# Shaping a minibinder for a lipocalin-like protein

A tyrosine sits in a loop where both of the binder's interface helices can touch it. It belongs to the target, a lipocalin-like protein from Winogradskyella, and its partner here is a 94-residue minibinder.

Target sequence: MLFGLVTTSMVSQEIHSQYVYKKEKLKQKSTNGISWNYVDSDSLVLYKNGTFHRTKFYHYHSIIYSELKGHWNIENSTLILKLTLEKDDRLDNHWTEINTALTYRIKKRKIKPINGFEFYAIRNLKRVKD

Starting binder: SKREKIEELEAAVKELLDAVESGKIPANEIELENLKDQYEMVKSVKEKGLDDPDYKKRGLLHMEKYFDFIAFDFGDNPKAKKIIDAIEENLKEL

Predicted complex (target, then binder):
């Protein structure tokens, strides 16, 4: 009976806010004359339980795909992401432990990267309308 | 030294970026964006990676992927070839 009372998965899935970036260019032509379908997609979901999930998909000549998980909080108009897990196609596509932080400056309709983003090609993200 | 090698890499990437921004080496918007991202990665490894081996290791993995993009985009351009070779050489030695 107590086991059923501990399953609060519906509460843990409740979204606090979402931020996205997406840029697409069909038949993008490089200066070497080769064309491809370019995509740069970055999605951040903040959950009310204090966790986050970020997904990055970057299709250049080949693909970079990664997911980040951890905990978030806000201090002085700064969104702080404390990363705990990374899944990256360059890391055999398995969840691995990571201990670092990413920070954004919070604006009215967007967030702008401040620190920690040098490796992820992270873009300004726009808030998804409620 | 490791510092000297990362500084040489930074200088080579900056040289390519400057040549592209000045118009000496043609590039489209996305090619320029990738090159800017590579430059930021090198600066971050220089600033944070010399005293943090895990940070340096992660930075090298990311830089190698973006170098493949840059070498594909610019490697056949005679004006860029020497710079690309310098980037590759310095990456091997980090």

All structures and effects on binding are computed, so they are plausible guesses rather than measurements.

That tyrosine is the target's Y60. At the start, it meets I30 from the binder's second helix, and F69 and D73 from the third. The binder's M41, V45 and Y55 gather around another target ring, F119, while salt bridges reach the target's K23, E86, E118 and R123. Each design below alters the working design, meaning the best one so far.

1. According to the prediction, D73R makes the binder worse at holding the target. In helix 3, aspartate hydrogen bonds to the target's Y60 and H61. Arginine gives up both bonds and meets target S30 and N32 instead, which suggests that a short hydrogen bond acceptor suits this loop better than a long, positive side chain.

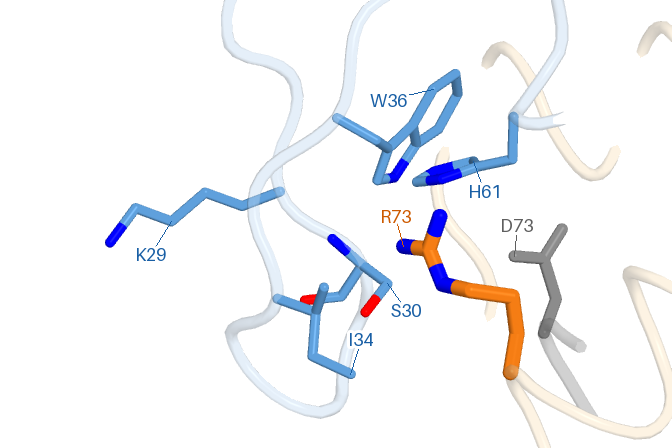
D73R near target S30 and H61, with the old binder laid onto the new pose, the old side chain gray, the new one orange and target residues blue. The close-ups each come from a single predicted structure, whose polar contacts are dashed; the discussion ignores those that don't recur across predictions.

2. E29R + I30L in the binder leaves predicted binding about as it is, and is not kept. In helix 2, position 29 trades a salt bridge with target K23 for a like charge near target K25. Leucine still rests against the target's Q28 and Y38, though not Y60. Binder E33 picks up the lost bridge, perhaps compensating.

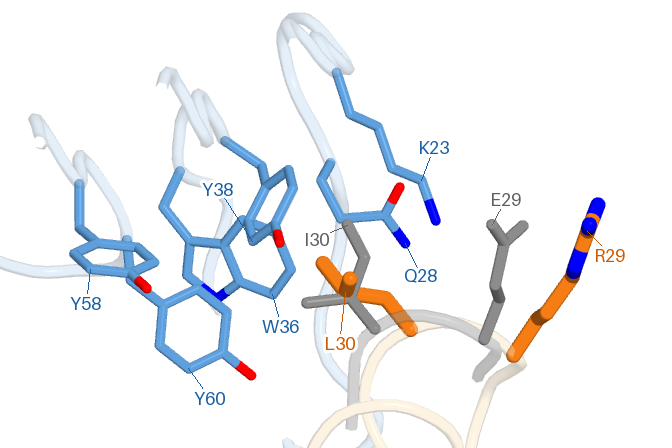
E29R + I30L with target K23, Q28, Y38 and Y60.

3. The F69Y variant's computed affinity seems about the same as the working design's, so phenylalanine stays. Both helix 3 rings lie against the target's Y58, Y60 and I64, and tyrosine also reaches target H61 as the pose shifts. The patch apparently accepts a hydroxyl without rewarding it.

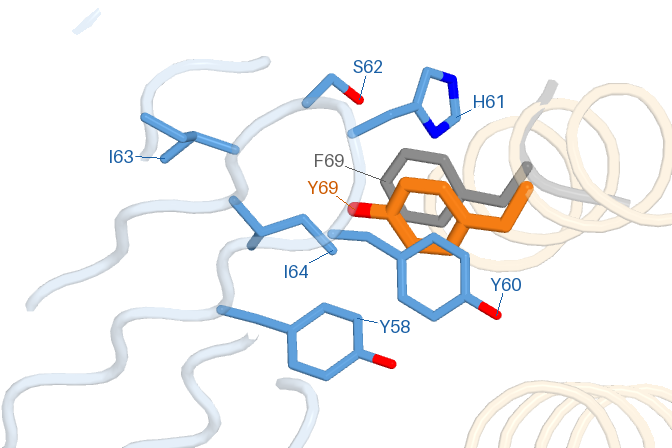
F69Y among target Y58, Y60, H61 and I64.

4. The E33Q variant gains predicted affinity and becomes the working design. Glutamine in helix 2 still leans on target R123 but lacks glutamate's salt bridge to it. Elsewhere, binder L61 gains contact with target R90, and binder D73 loses its bond to target H61. These contacts do not readily explain the gain.

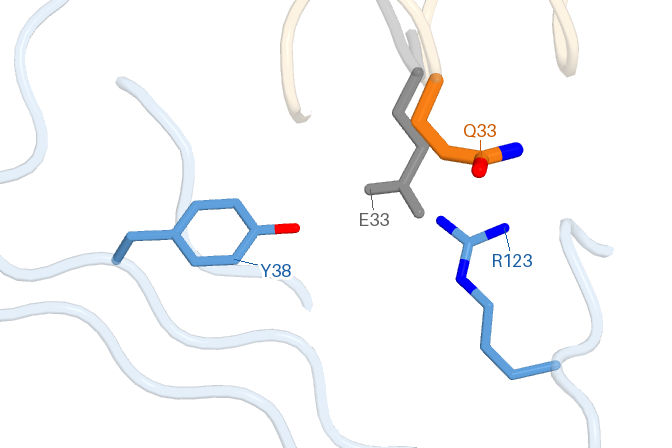
E33Q beside target Y38 and R123.

5. In the prediction, F72Y makes the binder no better or worse at holding the target, and it is set aside. This helix 3 position keeps its backbone hydrogen bond to target N32 and its packing with target I34 and H61. The ring no longer presses on the target's N32 or W36, seemingly at little cost.

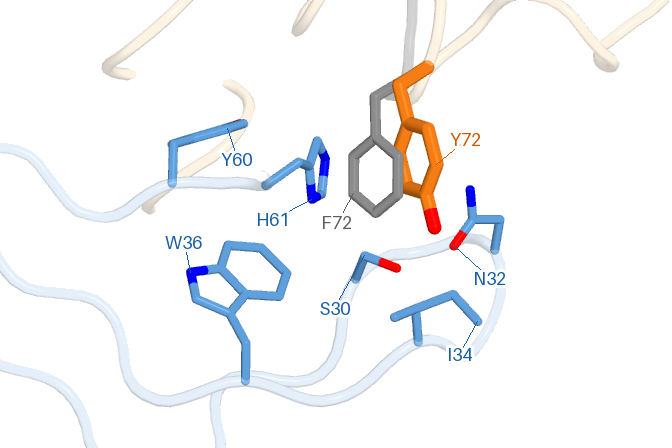
F72Y with target N32, I34, W36 and H61.

6. L61E leaves modelled binding essentially unchanged, so leucine remains. In helix 3, leucine lies against the target's R90 and L91 and bonds to that arginine through its backbone. Glutamate replaces all this with a salt bridge to the same arginine, plausibly an even trade of nonpolar contact for charge pairing.

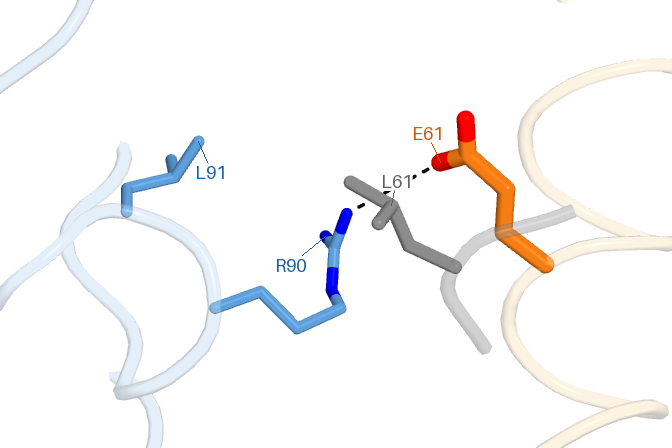
L61E beside target R90 and L91.

7. The F72S variant's predicted affinity appears lower than the working design's. Serine preserves the backbone bond to target N32 and still touches target H61, but loses the packing with the target's N32, I34 and W36. Since the tolerated tyrosine retains contact with target I34, a side chain large enough to reach it may be what matters.

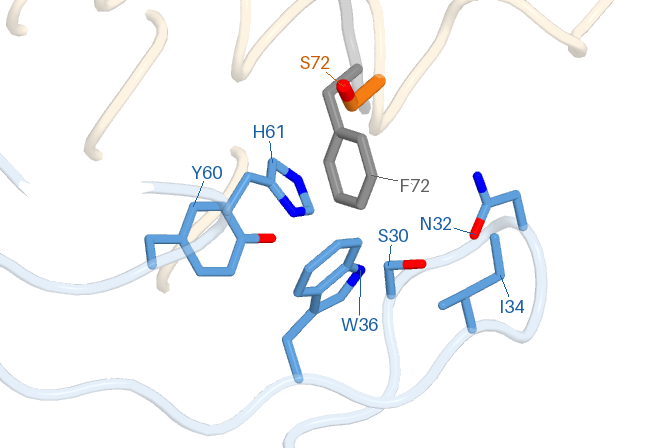
F72S with target N32, I34, W36 and H61.

8. The E31S + S44W variant loses affinity in the model. In helix 2, E31 hydrogen bonds to the target's S30 and T31, whereas serine only grazes target Y60. Farther along, tryptophan lies against target F117 where S44 meets target E118. The lost bonds are a plausible cost, but the two changes cannot be separated here.

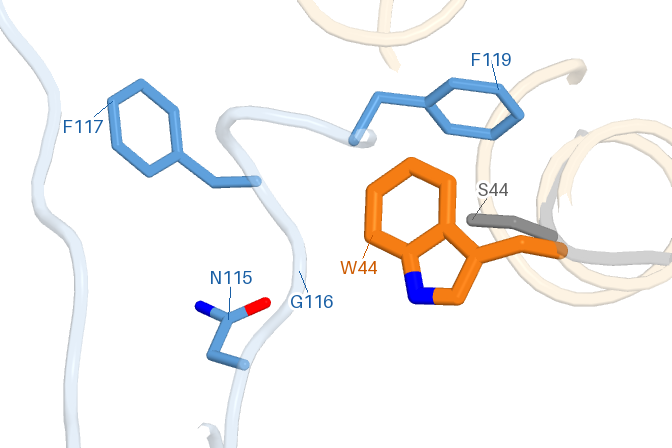
S44W near target F117 and F119, with the old binder laid onto the new pose.

9. According to the prediction, S44N loosens the binder's hold. Serine fits against target E118, while asparagine merely brushes target G116, and binder R58 loses contact with target I98. A small side chain may fit best beside this loop, a reading consistent with the tryptophan design too.

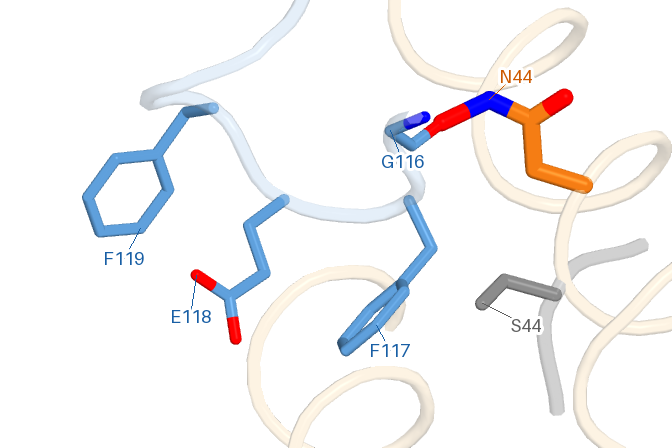
S44N beside target G116, F117, E118 and F119.

10. E29Y + E31V in the binder weakens predicted binding. Tyrosine turns the salt bridge with target K23 into a hydrogen bond and lies along the target's K23 and K25. Valine has no polar tip to maintain glutamate's bonds to target S30 and T31. That loss may matter, although either change could contribute.

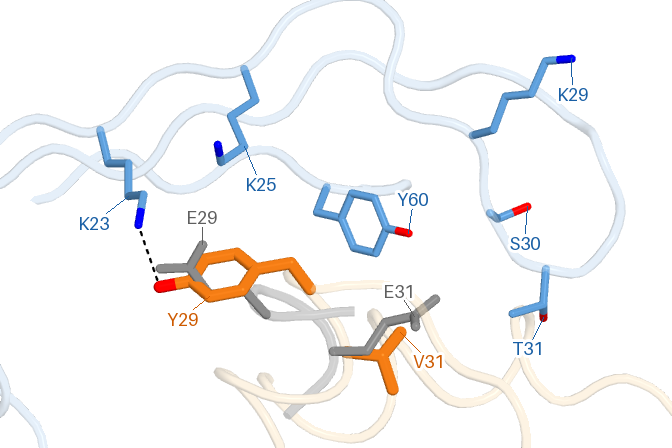
E29Y + E31V with target K23, K25, S30 and T31.

11. The H62K variant's computed affinity comes out higher than the working design's, and the change is carried forward. In helix 3, histidine touches the target's F119 and Y120 and bonds to the former's backbone. Lysine instead forms a salt bridge with target E86 and meets target R90 through packing and a backbone hydrogen bond. Its reach and positive charge probably suit this acidic spot.

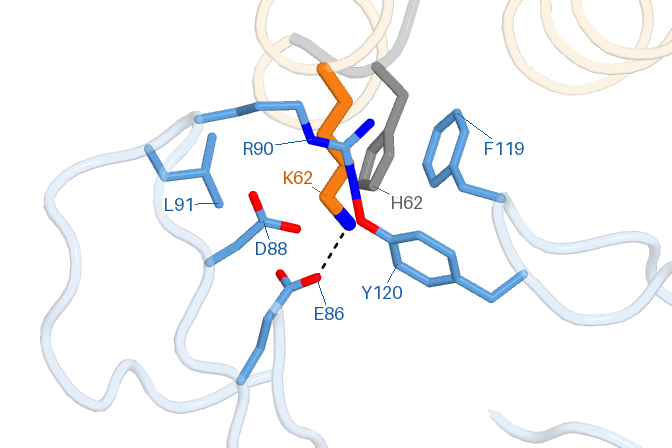
H62K among target E86, R90, F119 and Y120.

12. The F69E variant loses a great deal of predicted affinity. Phenylalanine spans the target's Y58, Y60, H61, S62 and I64. Glutamate adds hydrogen bonds to target H61 and S62 but abandons target Y58 and I64. With tyrosine tolerated here, the likely lesson is that polar bonds cannot replace a ring on this largely aromatic, nonpolar surface.

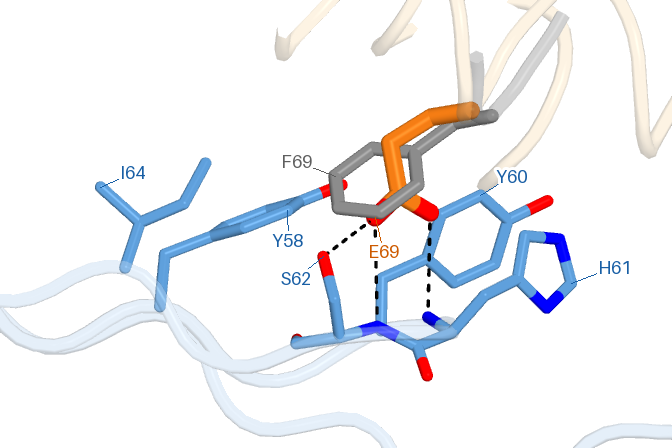
F69E among target Y58, Y60, H61, S62 and I64.

13. The prediction has E31D making the binder worse at holding the target. Aspartate keeps the charge but is one carbon shorter, and it bonds to target Y60 in place of glutamate's contacts with target S30 and T31. This isolated change suggests that reach matters, which also fits the designs carrying serine or valine here.

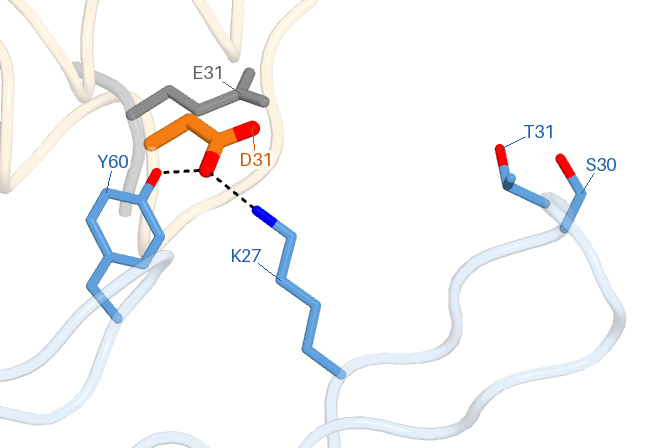
E31D with target S30, T31 and Y60.

14. E31R + R58Y weakens modelled binding. The binder adopts a different pose, with position 31 leaving the target's S30 and T31 to pair with target E86, close to the like charge of target R90. In helix 3, R58's own bridge to that glutamate is gone, and tyrosine finds no lasting partner. Either lost anchor could underlie the rearrangement.

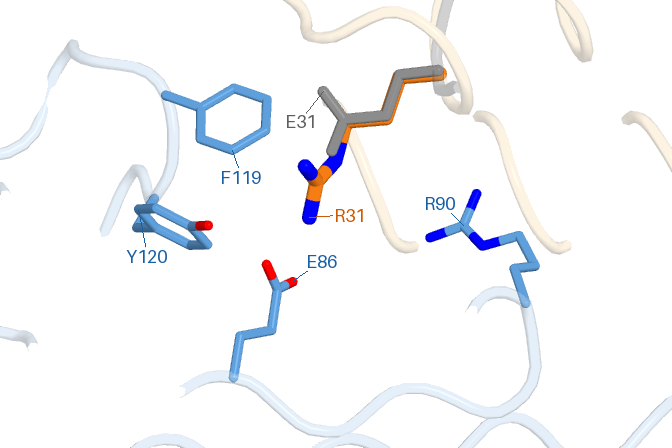
E31R near target E86, R90 and F119, with the old binder laid onto the new pose.

15. The E29A + Y66Q variant's expected affinity is lower than the working design's. Alanine drops the salt bridges to target K23 and K25. In helix 3, glutamine leaves tyrosine's place against target Y58 and I64 for target R90 and Y120. Since design 2 tolerates losing E29, the missing ring is the likelier cause, though neither change is tested alone.

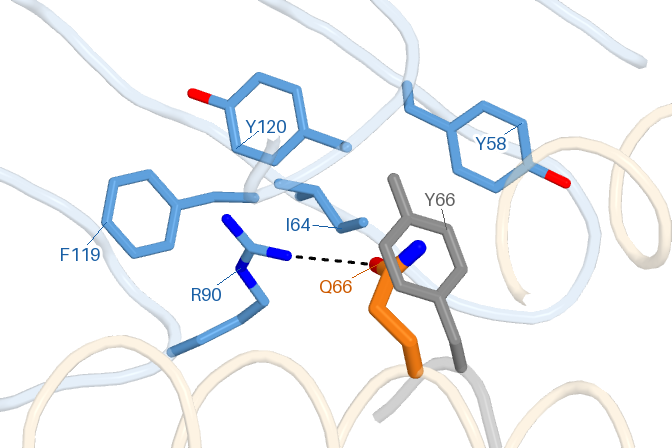
Y66Q with target Y58, I64, R90 and Y120.

16. The F74L + D76H variant gains predicted affinity, and both changes join the working design. Neither residue at 74, in helix 3, touches the target consistently. In the following loop, histidine settles against target T31 and N32, where aspartate has no stable contact, and binder E31 and D73 gain bonds to target S30. Wider coverage of this region may help, but an indirect effect of leucine is also possible.

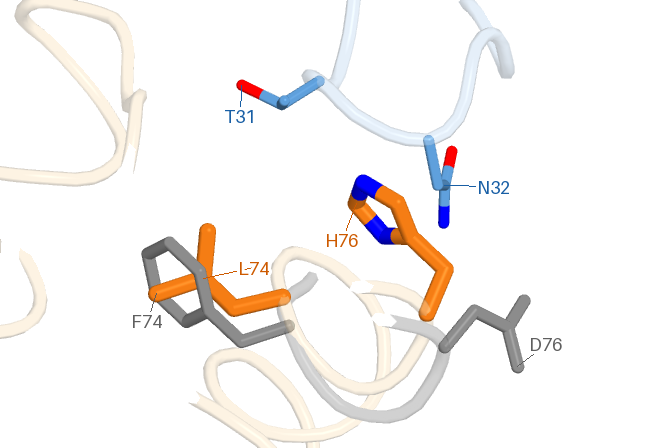
F74L + D76H with target T31 and N32.

17. According to the prediction, N34L + E40R weakens the binder's grip. In helix 2, leucine rests on target Y58 and Y60 but cannot make asparagine's hydrogen bond to the former. Position 40 goes from skimming target F117 to placing a positive charge near target R123. The lost bond, repulsion or both could be responsible.

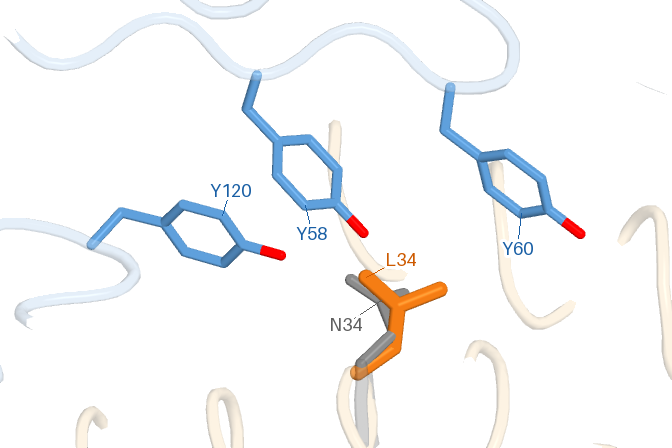
N34L with target Y58, Y60 and Y120.

18. R58T in the binder sharply weakens predicted binding. Arginine forms a salt bridge with target E86 and lies against target L91 and I98. The short, neutral threonine holds none of these, and the binder takes a different pose. As the pose also changes in the design with tyrosine here, arginine probably helps set the binder's orientation.

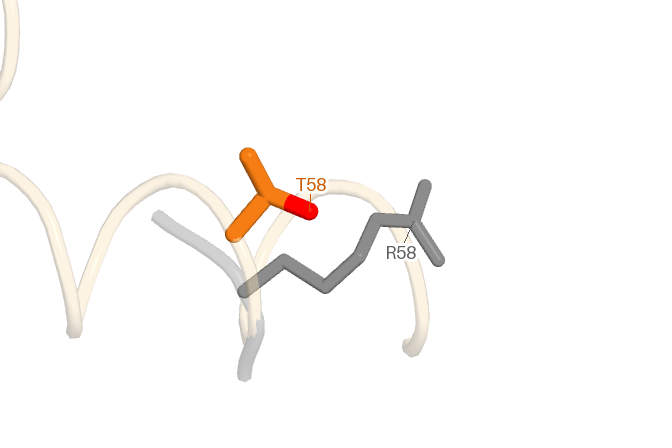
R58T, with the old binder laid onto the new pose.

19. The L61F variant's computed affinity is far lower than the working design's. Phenylalanine leaves leucine's partner, target L91, for target D89 and R90, while neighboring binder K62 switches its salt bridge from target E86 to D88. Glutamate at 61 also loses leucine's contact without harm, so the ring's bulk disturbing its neighbors is the more plausible explanation.

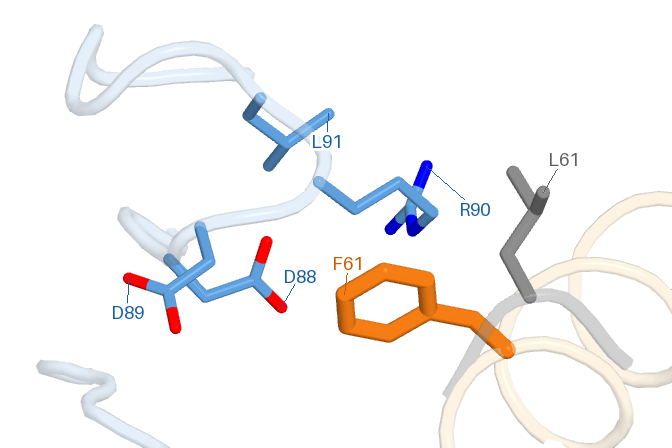
L61F beside target D88, D89, R90 and L91.

The best design overall carries E33Q + H62K + F74L + D76H. It is predicted to bind far better than the starting binder, and its interface is modelled with confidence.

Final binder: SKREKIEELEAAVKELLDAVESGKIPANEIELQNLKDQYEMVKSVKEKGLDDPDYKKRGLLKMEKYFDFIAFDLGHNPKAKKIIDAIEENLKEL

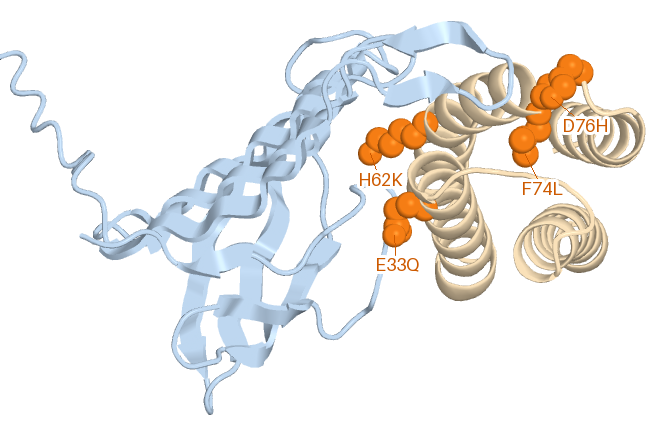
The final complex, with the target pale blue, the binder pale orange and side chains that differ from the start as orange spheres.

For this target, the predictions favor two main anchors on the binder's third helix. One is an aromatic ring at 69, covering the target's Y58, Y60 and I64. The other is arginine at 58, paired with target E86 and supported by lysine at 62. Around them, the binder does best with a ring at 72 reaching target I34, aspartate at 73 bonding to target Y60 and H61, and possibly tyrosine at 66.

On the second helix, the predictions favor glutamate at 31, long enough to reach target S30 and T31, along with glutamine over glutamate at 33 and a small serine at 44. Leucine at 74 and histidine at 76 are favored as a pair. The binder changes to avoid are an acid at 69, a short side chain at 31, 58 or 72, a charge reversal at 73, and a bulky ring at 61, where leucine or glutamate is expected to serve about equally well.